Tuning a nanobody against a Stage 0 sporulation protein A homolog

The target is a Stage 0 sporulation protein A homolog from a Clostridiales bacterium, possibly just one domain of the protein. The binder, a nanobody, is modelled against one face of a helix and the strand and loops beside it. All structures and binding effects described here are computed predictions, not measurements.

Target sequence: MIQEICVIDDNGADLIVDIRKAFMEKQEKIKLTLKNTKQLEDVLDMIPNLIIINEDKLEINIYDMVKQIRNDDNNSITPIIVVSSNSSKRHAIDVMKEMVQYYIRRPFESEYVYYLIKNFLELLQINRRISPLTGLPRKCTNTSRNKKENIKKRKISECYI

Starting nanobody: QVQLQESGGGLVQAGGSLRLSCAASGSTSGIYGMGWYRQAPGKQREFVAISFEGENYYAGSVKGRFTISRDNAKNTVYLQMNSLEPEDTAVYYCNVRAGTNQYWGQGTQVTVSA

Structure prediction before any mutation:
């Protein structure tokens, strides 16, 4: 299943192409949408699974960008990754304090970014499958649960879809 | 080594259309992206559009007016530019990405008169 990722980049297409190339080298599809700062309302209307922001030459500062995203009711918890050429550890910490899930410094290795994004998306997908109240999968397909003891467990499992 | 041949630029009135072409030749295996950048006098080169593995990305300023397309059999990328405005005036550069390298065309002038 392909998850929607929005890349906000005022500095061109290099970041989105780098990410696409990293996934292509692993023979995996990924859907990426390129937007700029002036299109932030469009990004918020998409309600993407993940927002990746290129901080380099961003038209507004990163803190104002993140604040606008978090102030939107539909995106208040949407995951954010920031990519930046700023190597200051203090800056990275300050950005992550603003409910930014990860800060990637340039230069970065293609394979590192691939696994970071892939593992993050897999974690998001797992969390959506598991009900917070029961800890059971949200979709309980029926095949049916078919051994005698297992039939009882499966009937319970199916109730937790 | 990839060689690029651009064509299709010229002078057009505002509201008009142009179609740019860029054909890649030489060592074209491994091309994964083909696209267009532009540079107006006194400004930095800016992204216009890129076609990557069947997906197209556009700068916000041209989305809805410009259409990128690609003929992989000919290793050629096209930029259909509609509803041209004077601010679209620039030298347009073909950009090809292959392996770890980027290749640039010589540029073709597009001039949009009021």
């Amino acid at each position: 299943m392909i998850q929607e990722i929005c890349v906000i980049d005022d500095n061109g297409a290099d970041l989105i192409v780098d990410i696409r190339k990293a996934f292509m080298e692993k023979q995996e599809k990924i859907k990426l949408t390129l937007k700029n700062t002036k299109q932030l309302e469009d990004v918020l209307d998409m309600i993407p699974n993940l927002i990746i922001i290129n901080e380099d030459k961003l038209e507004i500062n990163i803190y104002d960008m993140v604040k606008q995203i978090r102030n939107d009711d539909n995106n208040s918890i949407t995951p954010i990754i920031v990519v930046s050429s700023n190597s200051s550890k203090r800056h990275a910490i300050d950005v992550m304090k603003e409910m930014v899930q990860y800060y990637i410094r340039r230069p970065f290795e293609s394979e590192y970014v691939y696994y970071l994004i892939k593992n993050f998306l897999e974690l998001l997908q797992i969390n959506r499958r598991i009900s917070p109240l029961t800890g059971l999968p949200r979709k309980c397909t029926n095949t049916s649960r078919n051994k005698k003891e297992n039939i009882k467990k499966r009937k319970i499992s199916e109730c937790y879809i | 080594q990839v060689q690029l041949q651009e064509s299709g630029g010229g002078l057009v009135q505002a509201g008009g259309s142009l179609r740019l072409s860029c054909a890649a030749s030489g060592s074209t295996s491994g091309i994964y992206g083909m696209g267009w950048y532009r540079q107006a006098p006194g400004k930095q080169r800016e992204f216009v559009a890129i076609s990557f593995e069947g997906e197209n990305y556009y700068a916000g300023s041209v989305k809805g007016r410009f259409t990128i397309s690609r003929d992989n059999a000919k290793n050629t990328v096209y930029l259909q530019m509609n509803s041209l405005e004077p601010e679209d005036t620039a030298v347009y550069y073909c950009n090809v990405r292959a392996g770890t390298n980027q290749y640039w065309g010589q540029g073709t002038q597009v001039t949009v008169s009021a």

Numbering runs sequentially along each chain, not by an antibody scheme. The target helix presents nonpolar I16, V17 and M24 among acidic D14 and basic R20 and K21, while the strand adds L32 and L34. The nanobody meets this surface with its three binding loops, CDR1 to CDR3, and framework residue F47.

Each variant makes one change to the parent, meaning the best design so far, and replaces it only if predicted to bind better.

1. Y32W enlarges a CDR1 tyrosine that rests against target K21. The change is predicted to impair binding severely. No reliable pose emerges, so the cause is uncertain, but tryptophan's double ring may be too bulky beside the helix.

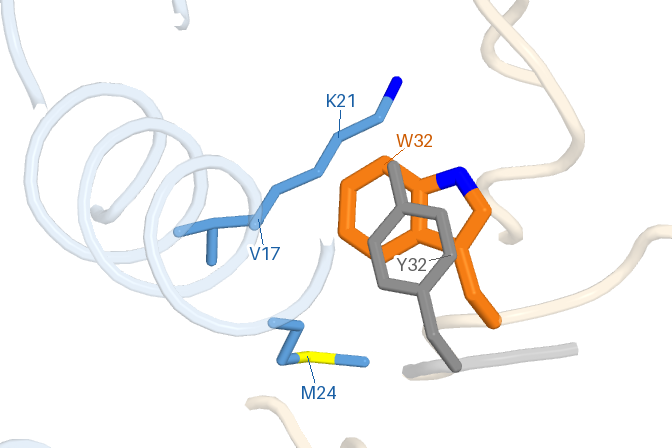
Y32W near target V17, K21 and M24, with the old side chain in gray, the new one in orange and target residues in blue. Dashes in these pictures mark polar contacts in a single prediction; some don't hold up in repeat predictions, and the text doesn't count them.

2. G99Y adds an aromatic side chain in CDR3, where the glycine backbone hydrogen-bonds to target K21. This is predicted to impair binding. The hydrogen bond survives, so the contacts don't explain the loss; perhaps the loop needs glycine's flexibility.

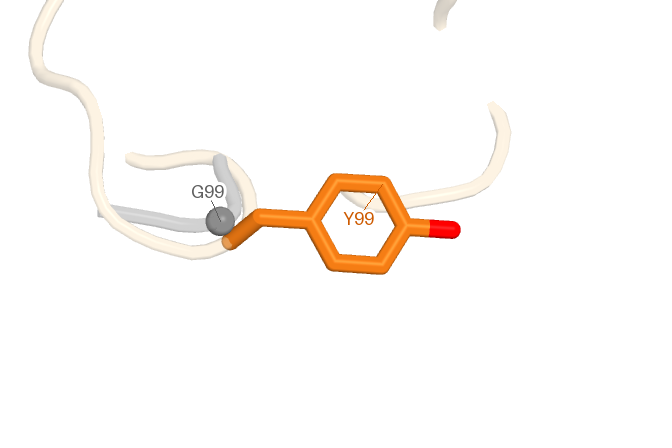
G99Y, with no target residue near enough to be drawn.

3. E55S replaces a CDR2 glutamate lying against target R20 with a small, neutral serine. Predicted binding is impaired, and the nanobody can no longer be placed with confidence. Losing a negative charge beside the arginine is a plausible cause.

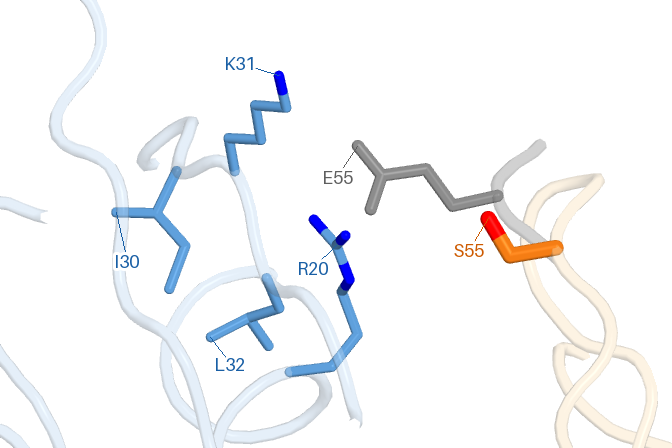
E55S beside target R20, I30, K31 and L32.

4. Y58F removes the hydroxyl from a CDR2 tyrosine that only grazes target L34. Binding is predicted to stay about the same, and the parent is kept. Phenylalanine makes the same glancing contact, suggesting that the hydroxyl contributes little.

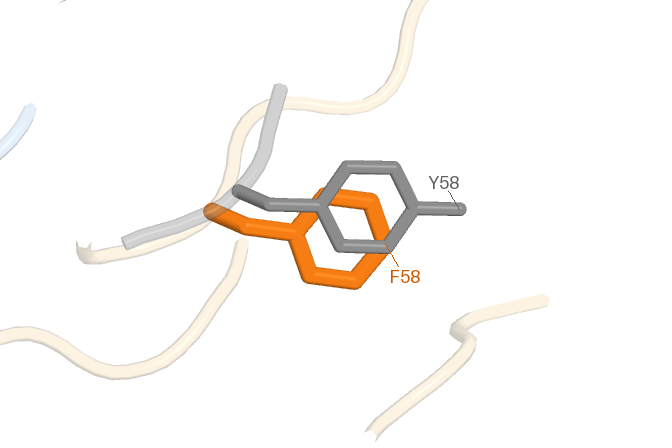
Y58F, shown without target residues because none is close enough.

5. F52N puts a small polar amide in place of a CDR2 ring that lies across target V17, R20, K21 and M24. The swap is predicted to impair binding. There is no dependable pose to inspect, but asparagine is probably a poor cover for valine, methionine and the hydrocarbon stems of the basic residues.

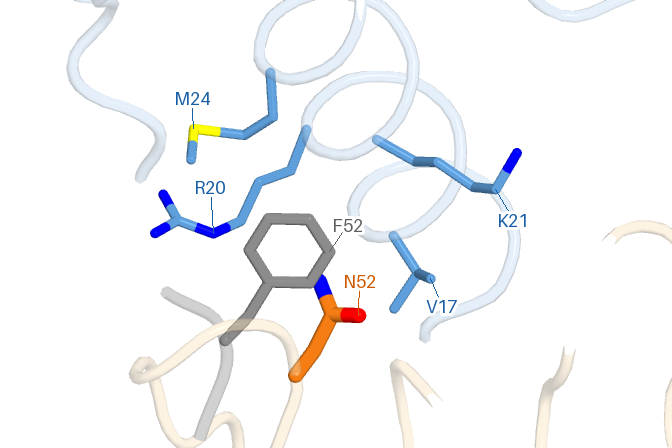
F52N with target V17, R20, K21 and M24.

6. F52E brings a negative charge to the same spot, where the ring touches target R20 and K21 as well as V17 and M24. It is predicted to impair binding sharply, leaving the pose uncertain. Despite the positive charges nearby, stripping water from a carboxylate to fit it against this greasy patch likely costs too much.

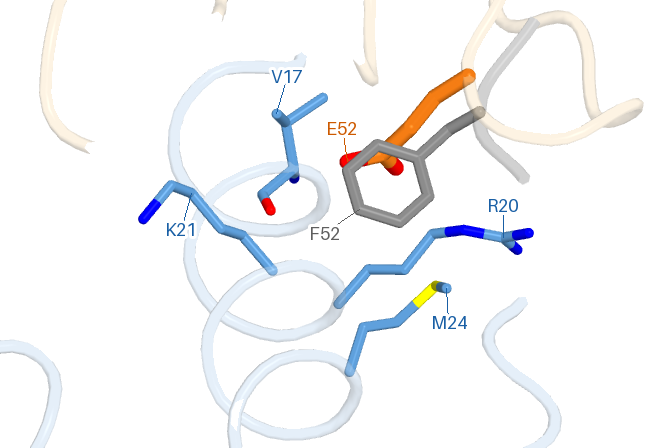
F52E among target V17, R20, K21 and M24.

7. F52K substitutes a long, positive side chain for that helix-facing ring. Predicted binding is essentially unchanged, so the parent stays. The pose is different, however: binder K52 forms a salt bridge with target E4 and a hydrogen bond to the backbone of target I47. The tie therefore doesn't show that lysine suits the original patch.

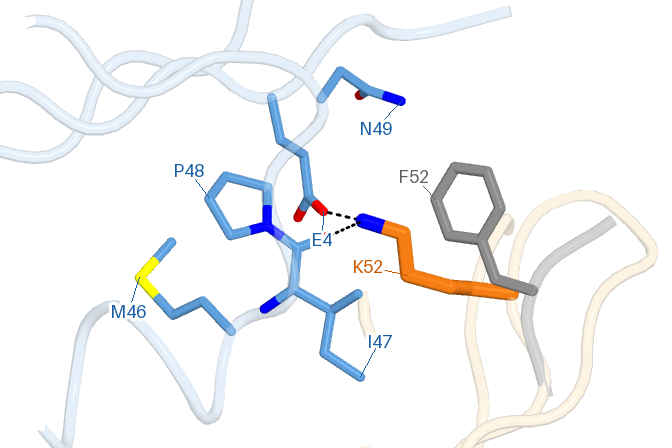
F52K with target E4, M46, I47, P48 and N49, the old binder laid onto the new pose.

8. F52Y keeps the ring that contacts target V17, R20, K21 and M24 and adds a hydroxyl. That addition is predicted to impair binding greatly. No trustworthy pose results; the hydroxyl may lack room or a hydrogen-bond partner against the helix.

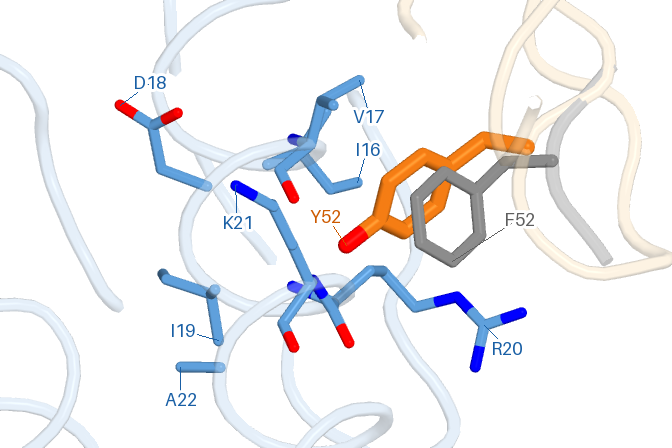
The F52Y variant laid onto the parent's pose, with the target stretch from I16 to A22.

9. E55M trades the binder glutamate next to target R20 for an uncharged chain of similar length. A large impairment of binding is predicted, with no clear placement of the nanobody. Taken with serine, this suggests that the position needs its charge and that length is no substitute.

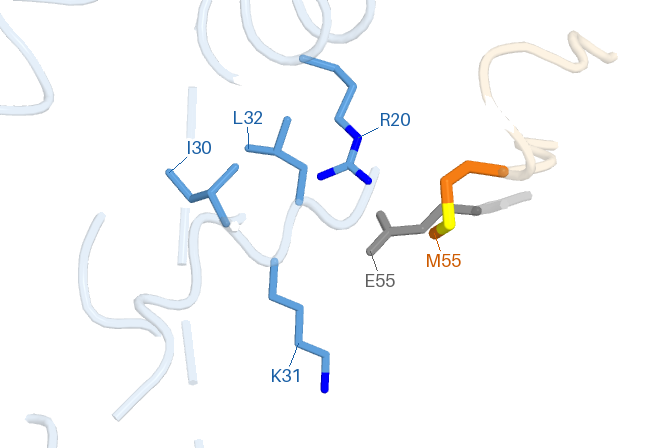
E55M near target R20, I30, K31 and L32.

10. Y57M replaces a CDR2 tyrosine that sits on target I16 and L34 and hydrogen-bonds to R20. Methionine is predicted to impair binding heavily. Its contacts can't be assigned reliably, but a flexible chain offers neither the flat ring nor the hydroxyl, and either could matter.

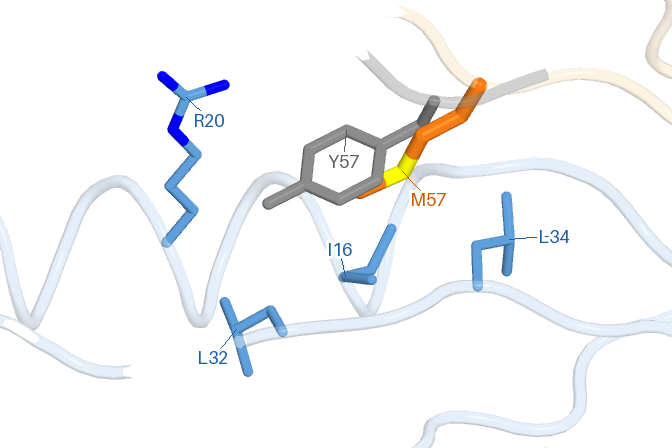
Y57M with target I16, R20, L32 and L34.

11. Y57R exchanges the same tyrosine, between target I16, L34 and R20, for arginine. Modelled binding is strongly impaired, and the pose is unresolved. A positive charge probably sits badly both on the nonpolar residues and next to the target's own arginine.

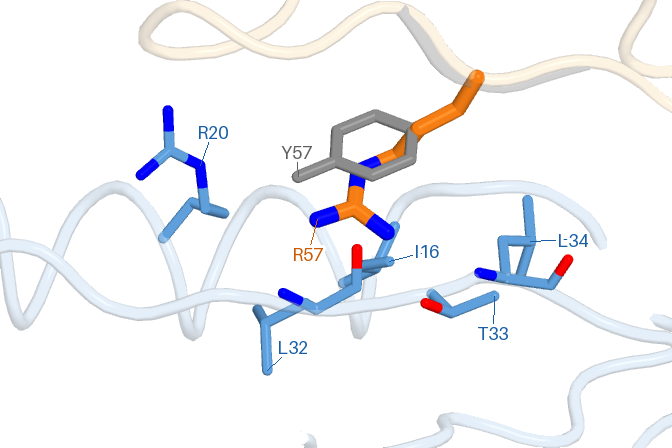
The Y57R variant laid onto the parent's pose, with target I16, R20, L32, T33 and L34.

12. R97K keeps the charge of a CDR3 arginine that forms a salt bridge with target D14 and leans on V17. The change is predicted to impair binding severely, and no convincing pose remains. Arginine's broad, flat tip may pair with the aspartate and cover the valine in a way lysine cannot.

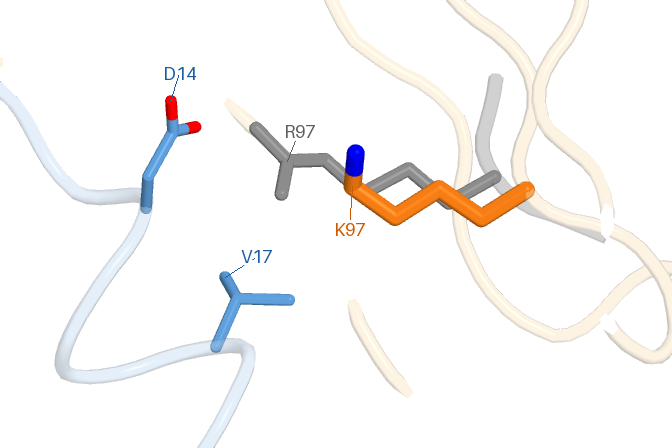
R97K beside target D14 and V17.

13. G99D places an acid at the binder glycine whose backbone hydrogen-bonds to target K21. It is predicted to impair binding. The backbone bond persists, but no salt bridge to the lysine appears. As with tyrosine, the contacts leave the loss unexplained, hinting that the loop prefers no side chain here.

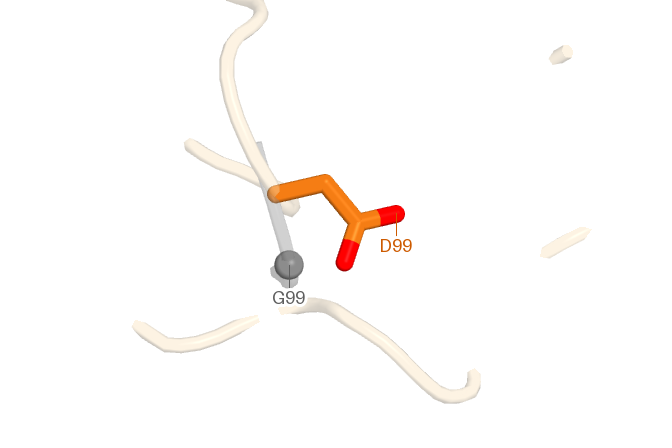
G99D, with no target residue within drawing distance.

14. E53D shortens by one carbon a CDR2 glutamate that rests on target M24. This is predicted to improve binding, and the variant becomes the parent. Binder D53 forms a salt bridge with target R20 in place of the methionine contact, so the shorter chain seems to bring its charge to a more suitable partner.

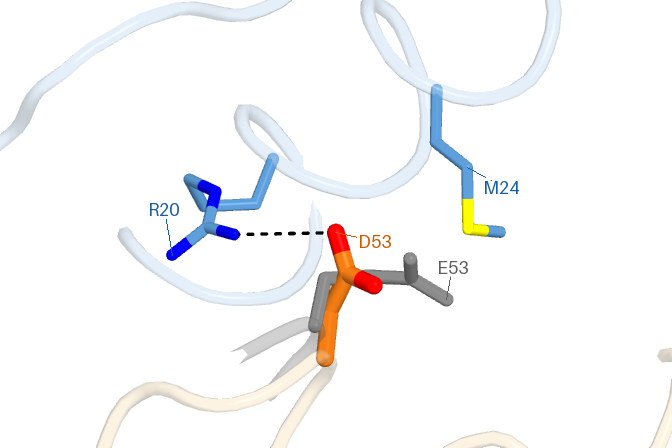
E53D with target R20 and M24.

15. F52E is now made in the parent carrying D53, where the ring still covers target V17, R20, K21 and M24. Once again it is predicted to impair binding sharply, with no credible pose. The neighboring aspartate evidently doesn't make an acid more welcome on this nonpolar patch.

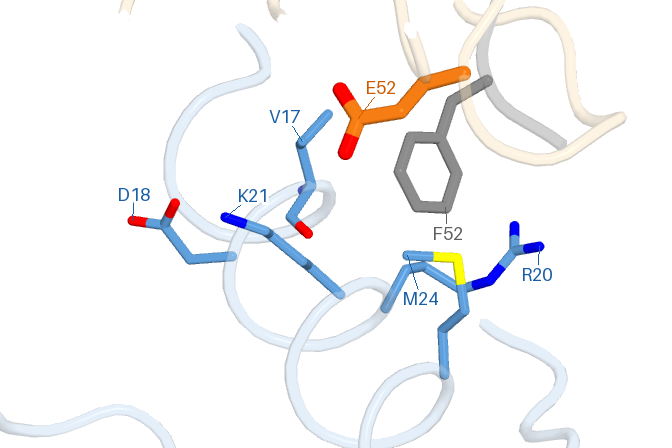
The F52E variant laid onto the parent's pose, with target V17, D18, R20, K21 and M24.

16. E55D shortens the binder glutamate that, in this parent, touches target R20 and forms a salt bridge with target K31. Predicted binding improves, and D55 is carried forward with D53. Its salt bridge goes to R20 instead. Unlike serine or methionine, aspartate keeps the charge, and its shorter reach appears to suit the arginine.

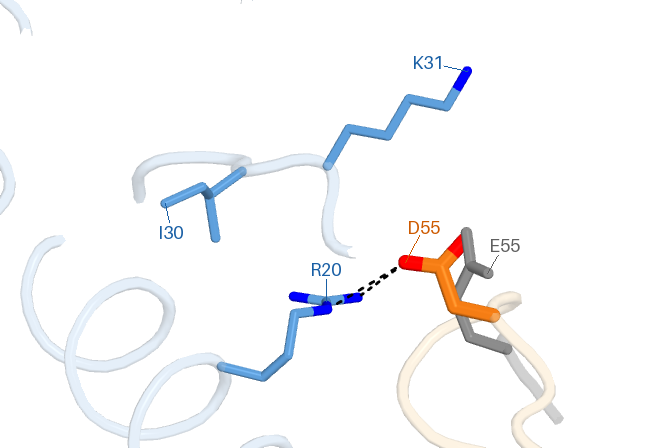
E55D near target R20, I30 and K31.

17. F52V puts a small, branched hydrophobe in place of the ring on target V17, R20, K21 and M24; in this parent, the F52 backbone also hydrogen-bonds to R20. The change is predicted to improve binding and is kept. Valine touches just V17 and R20, while binder D53 gains a backbone hydrogen bond to R20 and settles against R20 and M24. Binder Y57 loses its hydrogen bond to R20 and its contact with L34. Valine likely preserves the essential nonpolar contact while letting the loop seat differently, outweighing those losses.

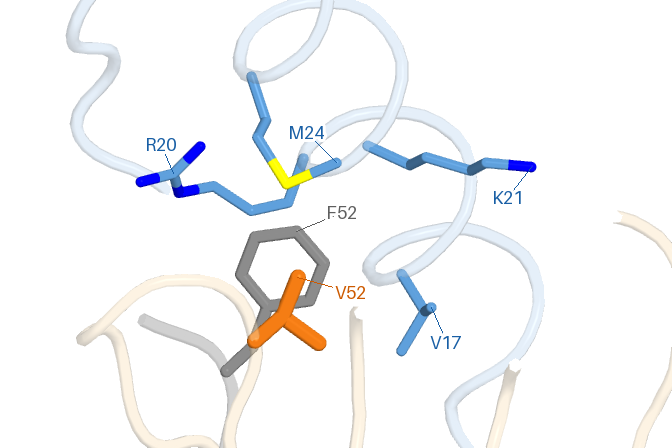
F52V against target V17, R20, K21 and M24.

The best design combines F52V, E53D and E55D, all in CDR2. It is predicted to bind far better than the starting nanobody, and its interface is modelled with confidence.

Final nanobody: QVQLQESGGGLVQAGGSLRLSCAASGSTSGIYGMGWYRQAPGKQREFVAISVDGDNYYAGSVKGRFTISRDNAKNTVYLQMNSLEPEDTAVYYCNVRAGTNQYWGQGTQVTVSA

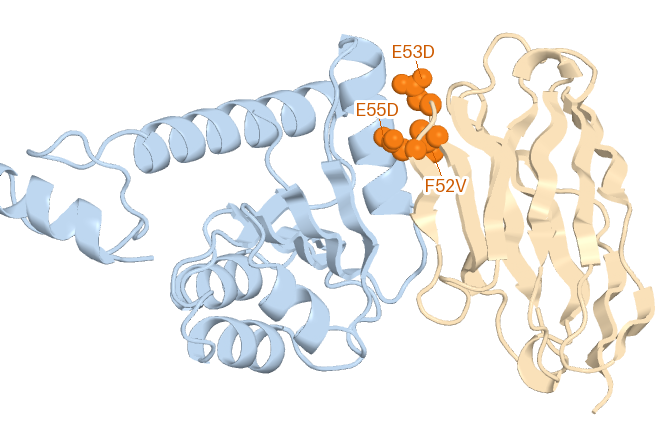
The whole final complex, with the target in pale blue, the binder in pale orange and the changed side chains V52, D53 and D55 as orange spheres.

For this target, the predictions favor short acids around R20 beside a compact nonpolar contact on V17. In the binder, that means aspartate at 53 and 55 and valine at 52. They also favor keeping binder R97 opposite target D14, Y32 against K21 and M24, Y57 against I16 and L32, and glycine at 99, whose backbone bonds to K21. Binder F47 and I50 add nonpolar contacts, and binder K63 sits near the like charge of target K35, but these positions are untested.

The predictions argue against removing the charge at 55, enlarging 32 to tryptophan, giving up the ring at 57, using lysine at 97 or adding a side chain at 99. Polar and charged residues at 52 are also best avoided, since those tried either impair predicted binding or shift the pose without a gain.